# Reading a nanobody interface on ribonuclease P protein

The surface this nanobody covered on the ribonuclease P protein component from Apibacter ran from an exposed helix, across a sheet bearing aromatic and aliphatic side chains, to a basic loop. All structures and binding outcomes here were computed rather than measured, so experiments might disagree.

Target: MNQKYSRNEHLKNYKQIQYLFENGVWVNKYPLKLIHCPNLDQATNFHKFGVSVSKRNYKRAVDRNYIKRLLRECFRLNKDQLYSAFSQPHLFMLLYVGKEIITYKDLEDTYKNLLNKCSFKEQV

Starting nanobody: QLQLVESGGGLVQAGGSMRLSCAASGSISTPMMGWHRQAPGKQRELVAAIGGYSTDYDDSVKGRFTISRDNTKNTVYLQMNSLKVEDTAVYYCARINFFRFEPDYWGQGTQVTVSS

This is the structural model for those sequences.
């Protein structure tokens, strides 16, 4: 699987984001939260992924953009693991709720642990 | 302008139950509402959040607390069972901006005191 974050994978549509937060399932591993649900858009066969960083915790845009870049890197480098946990296209939002800037290594370790919990929750 | 008013707090013995209500006086057009609490000397922390049917709970209250909403009454509820002394706090209702996952409107709070 490629390690890109292509435009087709961007979760930007307000109605899709609203639907996700209305109907999604939460998976938590501090300082990360992931919410996900099936993508019901029958015209597409794409997973959609988005990131969020609290403006309250990080008032400077440069800090928020830095954290968002780290979250997107986690996604791109581990996309196979995320997508293998789901049998159909999903909407995803990855949230950083930590109050301190974290190293990429610690963030990626947490992200991989978070994804393991997704596989566990999808089991019958 | 959205106003949030909490009610239902008070004194309760450990092991007891209590239901908090949060009435909204304006439109709750956002899909996400939450209950937060602030214990003495501590920071305000998220206890439970609700979208439409999506719910999220802090691990310390999971299985004991249930968040729900009645959109016809513009009201959000927190059912608290098996209460512990550690649950003593001021409880705040909040509207959560789901795009940033952070509160953008707060109620004034209601005190919950759990006695042993």
């Amino acid at each position: 699987m490629n390690q890109k974050y292509s435009r087709n994978e961007h979760l930007k549509n307000y109605k899709q984001i609203q639907y996700l937060f209305e109907n999604g399932v939460w998976v938590n591993k501090y300082p990360l939260k992931l919410i996900h649900c099936p993508n019901l858009d029958q015209a597409t066969n794409f997973h959609k992924f988005g990131v969020s960083v609290s403006k309250r915790n990080y008032k400077r845009a440069v800090d928020r953009n830095y954290i968002k870049r780290l979250l997107r890197e986690c996604f791109r480098l581990n996309k196979d693991q995320l997508y293998s946990a789901f049998s159909q296209p999903h909407l995803f939002m990855l949230l950083y709720v930590g109050k301190e800037i974290i190293t990429y290594k610690d963030l990626e370790d947490t992200y991989k642990n978070l994804l393991n919990k997704c596989s566990f929750k999808e089991q019958v | 302008q959205l106003q949030l008013v909490e009610s239902g707090g008070g004194l309760v013995q450990a092991g007891g139950s209590m239901r908090l209500s949060c009435a909204a006086s304006g439109s709750i057009s956002t899909p996400m509402m939450g209950w937060h609490r602030q214990a003495p000397g501590k920071q305000r922390e998220l206890v439970a959040a609700i979208g439409g049917y999506s719910t999220d709970y802090d691990d310390s209250v999971k299985g004991r607390f249930t968040i729900s909403r009645d959109n016809t009454k513009n009201t959000v509820y927190l059912q608290m069972n098996s209460l512990k002394v550690e649950d003593t706090a001021v409880y705040y209702c909040a509207r959560i901006n789901f795009f940033r996952f952070e509160p953008d409107y707060w109620g004034q709070g209601t005190q919950v005191t759990v006695s042993s």

Numbering is sequential along each chain, with no antibody scheme. Each candidate was built on the best design so far, called the parent.

## The aromatic contacts of CDR1 and CDR3

Changing binder Phe101 to Met reduced predicted binding. The ring had rested against target Trp26, Lys33 and Leu95, and the candidate could not be placed reliably. A flexible methionine probably covered that patch less well than a flat ring.

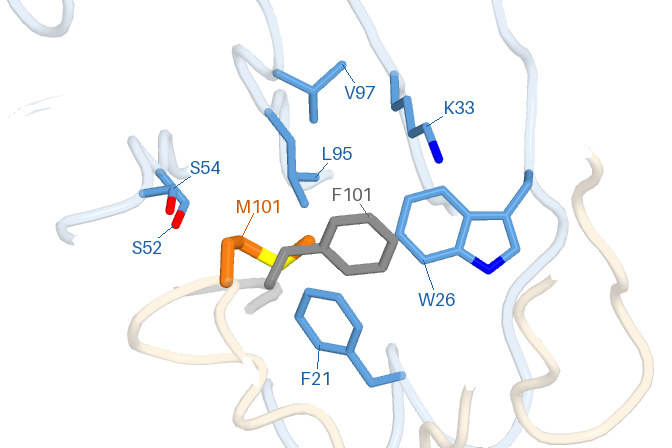
Phe101 to Met near target Trp26, Lys33 and Leu95, with the old side chain gray, the new one orange and target residues blue. Throughout, dashed lines are the polar contacts of just the one model drawn; a bond that most other predictions lack is treated as absent in the text.

When binder Met32 went to Glu, modelled affinity fell. Methionine had lain against target Phe21 and Trp26. No dependable pose emerged, but a carboxylate would presumably pay to shed water beside those rings.

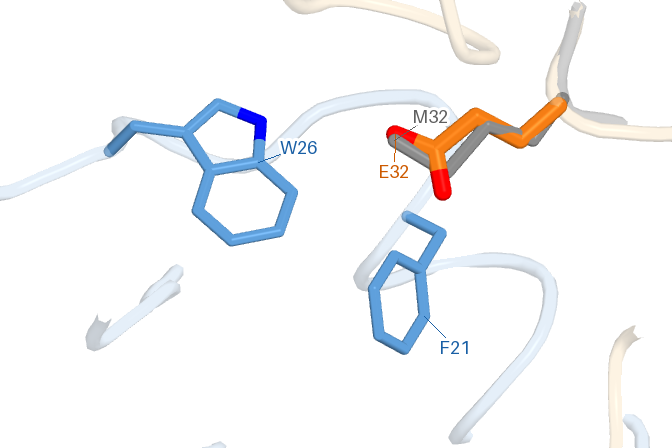
Met32 to Glu, overlaid on the parent's pose beside target Phe21 and Trp26.

With Thr55 to Ile, Phe98 to Tyr and Phe101 to Gly, the binder likely ranked below the parent, and its placement was uncertain. Thr55 had only grazed target Trp26, whereas Phe98 had nestled among target Tyr14, Ile17, Gln18 and Phe21. Losing the Phe101 ring was a plausible cause, though the substitutions were not separated.

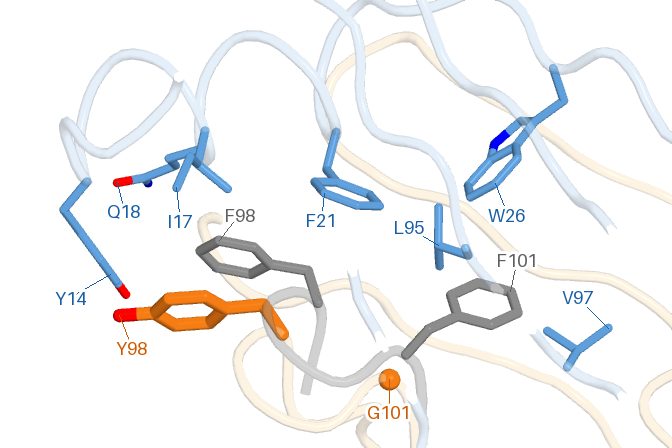
Phe98 to Tyr and Phe101 to Gly, overlaid on the parent's pose near target Tyr14, Phe21 and Trp26.

## CDR2 at the end of the target helix

Substituting binder Ser54 to Arg weakened predicted binding and left the pose unresolved. Serine had touched target Asn23 and hydrogen-bonded to Trp26 and the backbones of Glu22 and Gly24. A long arginine probably could not reproduce that close polar fit.

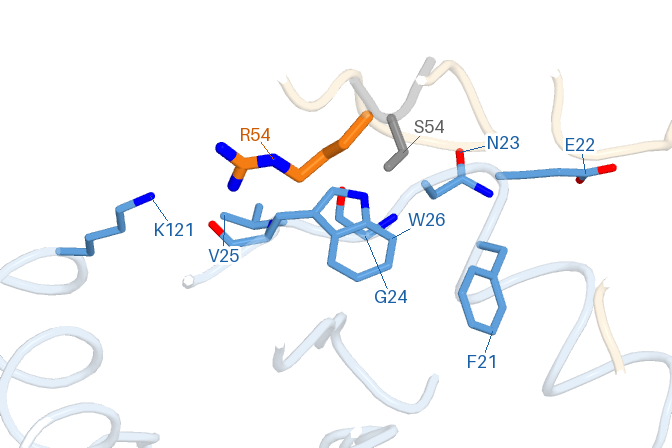
Ser54 to Arg, overlaid on the parent's pose near target Glu22, Gly24 and Trp26.

The binder was next modified by Gly51 to Asp, and its expected affinity dropped. Glycine had scarcely reached target Phe21 and Glu22. There was no trustworthy pose to inspect, but an acid would seem ill suited beside a ring and another acid.

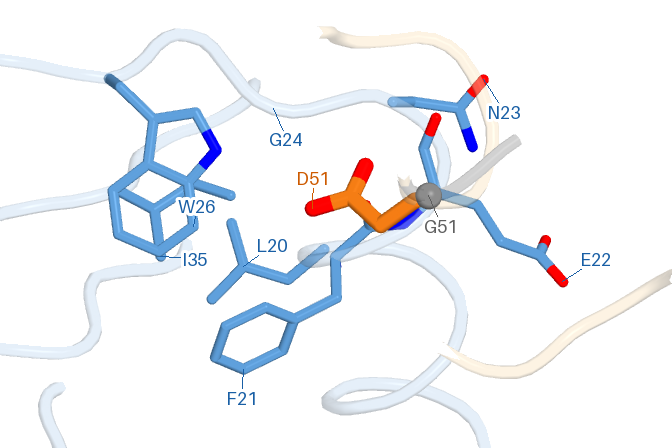
Gly51 to Asp, overlaid on the parent's pose near target Phe21 and Glu22.

## Across the binding loops

Carrying Asp56 to Tyr, Phe98 to Gln and Arg100 to Ala, the binder likely fell behind the parent, with no settled pose. Asp56 had leaned on target Trp26, hydrogen-bonded to Asn28 and formed a salt bridge with Lys33. Any relief from removing the arginine's charge near target Lys55 was apparently outweighed by changing that acid and the Phe98 ring.

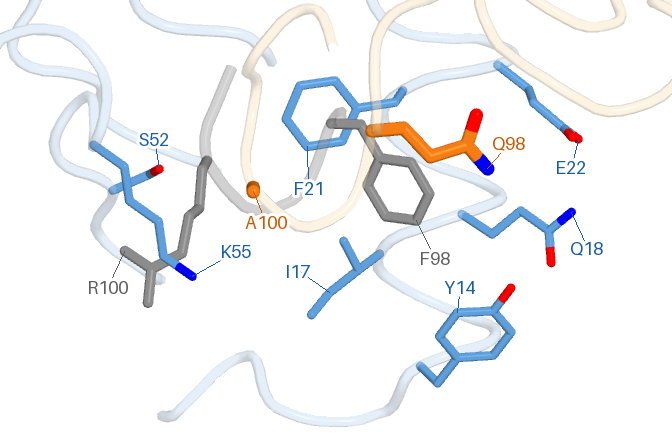
Phe98 to Gln and Arg100 to Ala near target Tyr14, Phe21 and Lys55.

Combining Tyr53 to Val, Thr55 to Ser and Phe101 to Met reduced computed binding and left the geometry in doubt. Binder Tyr53 had bonded to target Glu22 backbone to backbone, which valine could in principle also do. The methionine had already been unfavorable alone and may have been enough.

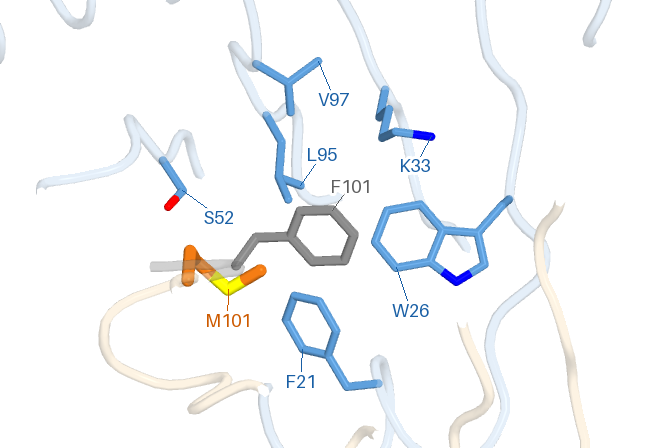
Phe101 to Met among target Trp26, Lys33 and Leu95.

After Ser29 to His, Tyr53 to Asn and Ser54 to Ile, the binder's predicted affinity fell, and it could not be positioned with confidence. Ser29 had only brushed target Gln18, so losing the hydroxyl at binder position 54 was the more obvious suspect.

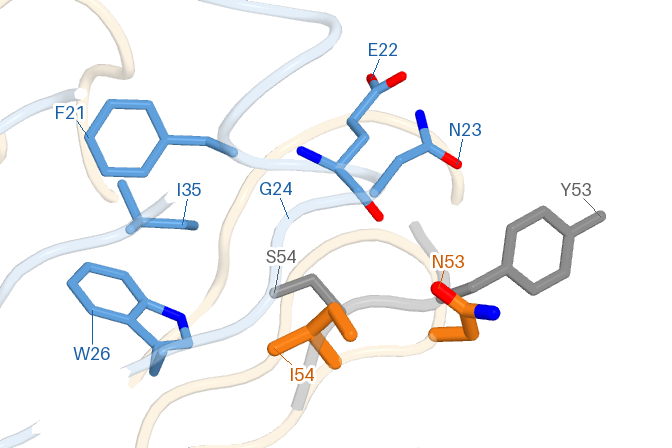
Ser54 to Ile and Tyr53 to Asn near target Glu22, Asn23 and Trp26.

With Ser54 to His, Phe101 to Val and Glu102 to Ile, the binder likely ranked under the parent. Glu102 had hydrogen-bonded to the backbone of target Lys55 and Arg56, which an isoleucine side chain cannot do. Every substitution altered a contacting residue, and the uncertain pose gave no way to divide the blame.

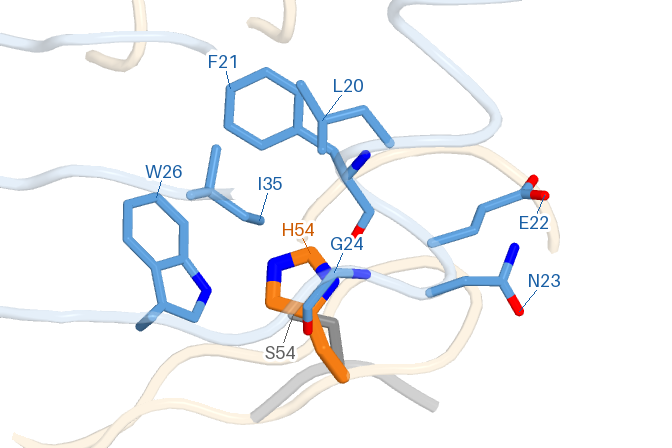
Ser54 to His, overlaid on the parent's pose near target Asn23, Gly24 and Trp26.

## The helix tip and the basic loop

Changing binder Tyr53 to Arg greatly improved predicted binding, and this candidate became the parent. The backbone bond to target Glu22 remained, and arginine added a hydrogen bond to target Asn23. Its positive charge may also have suited the nearby glutamate, although no salt bridge appeared.

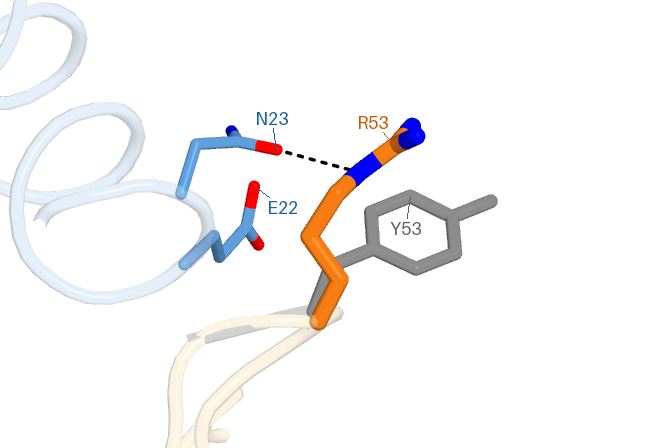
Tyr53 to Arg beside target Glu22 and Asn23.

That parent was modified by Phe98 to Leu, Arg100 to Leu and Glu102 to Tyr, and modelled affinity declined. Leu98 still met target Gln18 and Phe21 but no longer reached Tyr14 or Ile17. Tyr102 lay against target Arg56, giving up the glutamate's hydrogen bonds to target Ser54 and the Arg56 backbone. A new backbone bond from Leu100 to target Lys55 evidently did not compensate.

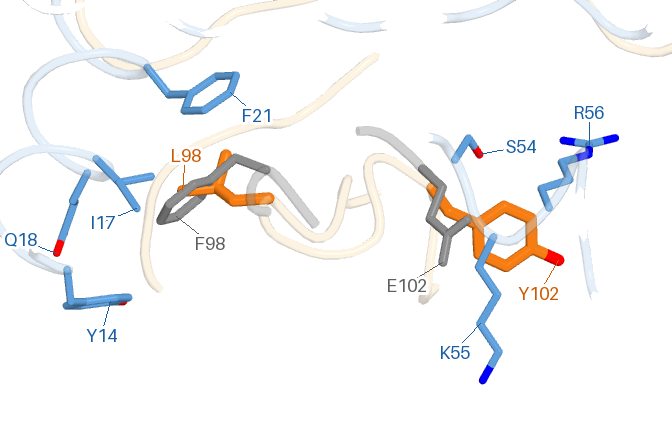
Phe98 to Leu and Glu102 to Tyr near target Tyr14, Ile17, Lys55 and Arg56.

With Ser54 to Gly, the binder likely ranked far below the parent and had no reliable pose. Glycine adds no bulk, so crowding could not explain every result at this position. The common loss was the serine hydroxyl, which pointed to its bonds with target Gly24 and Trp26.

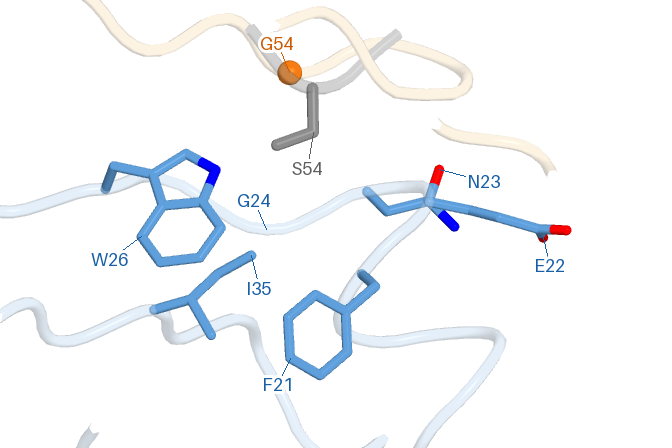
Binder Ser54 to Gly near target Asn23, Gly24 and Trp26.

## CDR2 from helix to sheet

Together, Gly52 to Asp, Asp56 to Tyr and Phe99 to Val sharply reduced predicted binding. Binder Asp52 kept the backbone bond to target Glu22. Tyr56 stayed against target Trp26 but traded the Lys33 salt bridge for packing and a hydrogen bond, and lost Asn28. Val99 retained target Tyr14 while losing Ile17 and a backbone bond to Ser52, and binder Phe101 slipped away from target Lys33. The cost may have been shared among these changes.

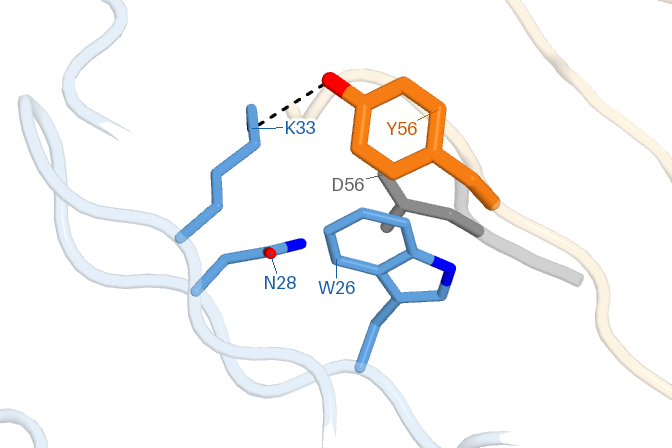
Asp56 to Tyr beside target Trp26, Asn28 and Lys33.

Through Gly51 to Met, the binder's computed affinity rose substantially, and the substitution was carried forward with Arg53. Methionine settled against target Phe21 and Glu22, which glycine had hardly touched. Binder Ser54 also gained packing against Glu22, while binder Gly52 lost its backbone bond to it. Given the aspartate result, this site seemed to offer room for a nonpolar side chain.

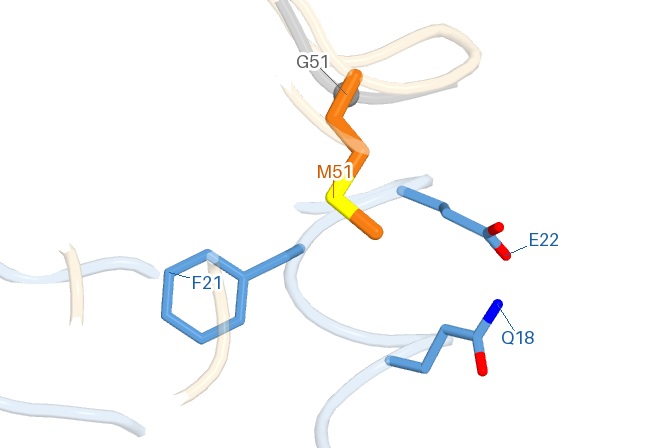
Gly51 to Met beside target Gln18, Phe21 and Glu22.

With Asp56 to Thr, Phe98 to Pro and Pro103 to Leu, the binder likely dropped far below its new parent, and its pose was unclear. Pro103 had only skirted target Arg56. More probable causes were losing the charge paired with target Lys33 and replacing the helix-facing ring with a backbone-constraining proline.

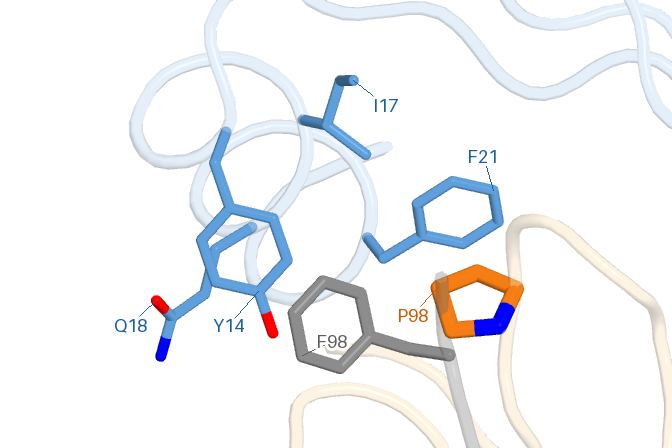
Phe98 to Pro near target Tyr14, Ile17, Gln18 and Phe21.

On its own, binder Asp56 to Trp greatly weakened expected binding and yielded no credible placement. An indole cannot form a salt bridge with target Lys33 and is a poor acceptor for Asn28, which suggested that this position needed its compact acid.

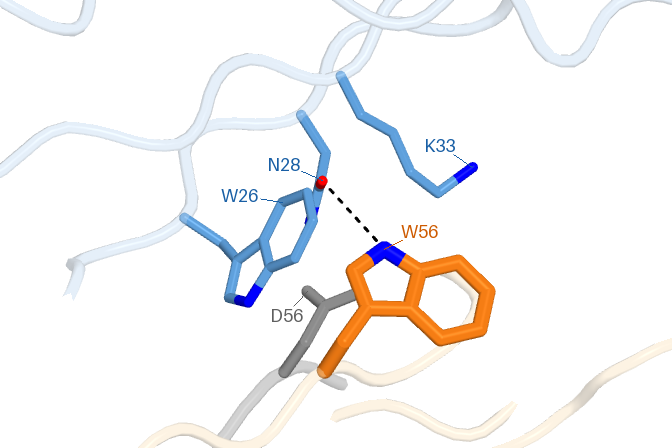
Asp56 to Trp beside target Trp26, Asn28 and Lys33.

## CDR3 from sheet to loop

When binder Phe101 went to Glu, predicted affinity fell steeply, with no well-defined pose. In this parent the ring had contacted target Trp26, Lys33, Leu95 and Val97. Despite the lysine, that patch was probably too nonpolar for a carboxylate.

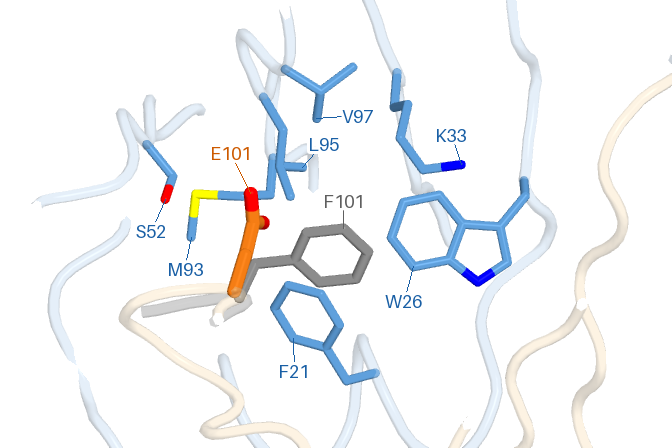
Phe101 to Glu, overlaid on the parent's pose near target Trp26, Lys33, Leu95 and Val97.

With Phe99 to Leu, Arg100 to Tyr and Glu102 to Asp, the binder likely ranked above the parent and replaced it. Leu99 kept target Tyr14, lost Ile17 and made a backbone hydrogen bond to target Ser52. Where arginine had only grazed that serine, Tyr100 lay along target Lys55 and hydrogen-bonded to it. Asp102 gave up packing against Lys55 but kept the bonds to the target loop's backbone and added one to target Ser54. Removing positive charge near a basic loop may have helped, though no substitution was tested alone.

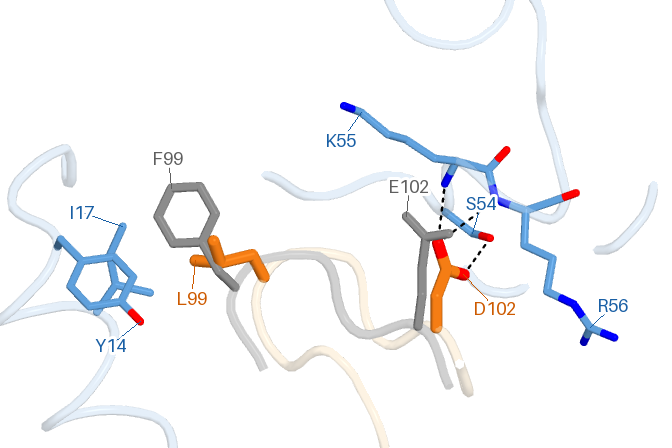
Glu102 to Asp and Phe99 to Leu near target Tyr14, Ser54, Lys55 and Arg56.

Changing binder Phe101 to Trp reduced predicted binding. Tryptophan kept the contacts with target Trp26, Lys33 and Leu95 and also reached Val97, so the contacts did not explain the decline.

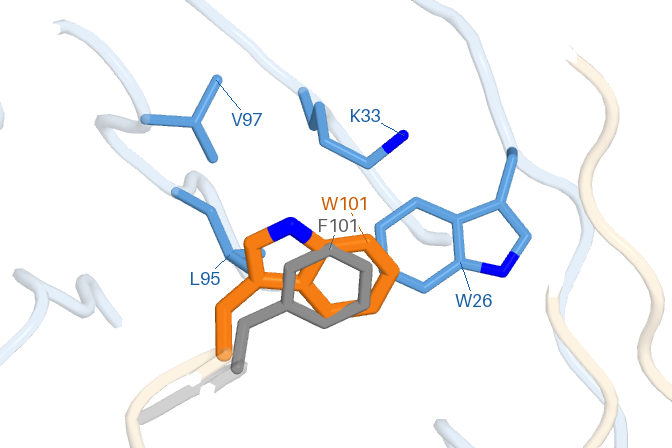
Phe101 to Trp among target Trp26, Lys33, Leu95 and Val97.

## The whole interface

The best design carried Gly51 to Met, Tyr53 to Arg, Phe99 to Leu, Arg100 to Tyr and Glu102 to Asp. It was predicted to bind far better than the start, with a confidently modelled interface.

Final nanobody: QLQLVESGGGLVQAGGSMRLSCAASGSISTPMMGWHRQAPGKQRELVAAIMGRSTDYDDSVKGRFTISRDNTKNTVYLQMNSLKVEDTAVYYCARINFLYFDPDYWGQGTQVTVSS

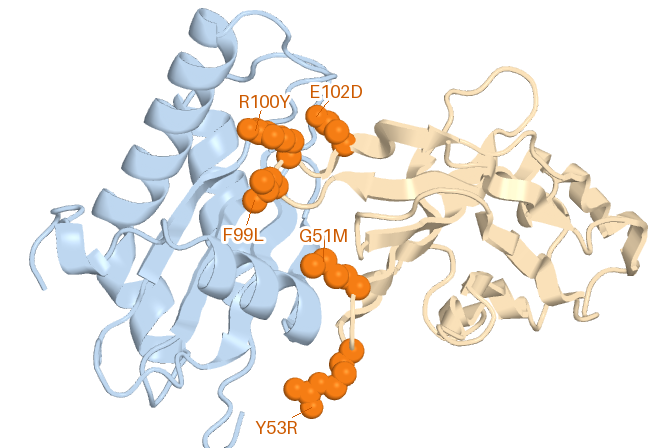
The final complex, with the target pale blue, the binder pale orange and side chains that differ from the start as orange spheres.

Along the target helix, the predictions favored nonpolar cover from binder Met32, Met51 and Phe98, all meeting target Phe21. At its tip they favored hydrogen bonding from binder Arg53 and the small Ser54. On the sheet they preferred binder Asp56 opposite target Asn28 and Lys33, with Phe101 against target Trp26 and Leu95. Toward the basic loop they favored binder Leu99, a neutral Tyr100 and an acidic Asp102, though only as a set.

The binder changes they argued against were acids at 32, 51 or 101, loss of the serine at 54, a bulky aromatic at 56, and even hydrophobic substitutes for Phe101. Replacing Phe98 also fared poorly, but always alongside other substitutions.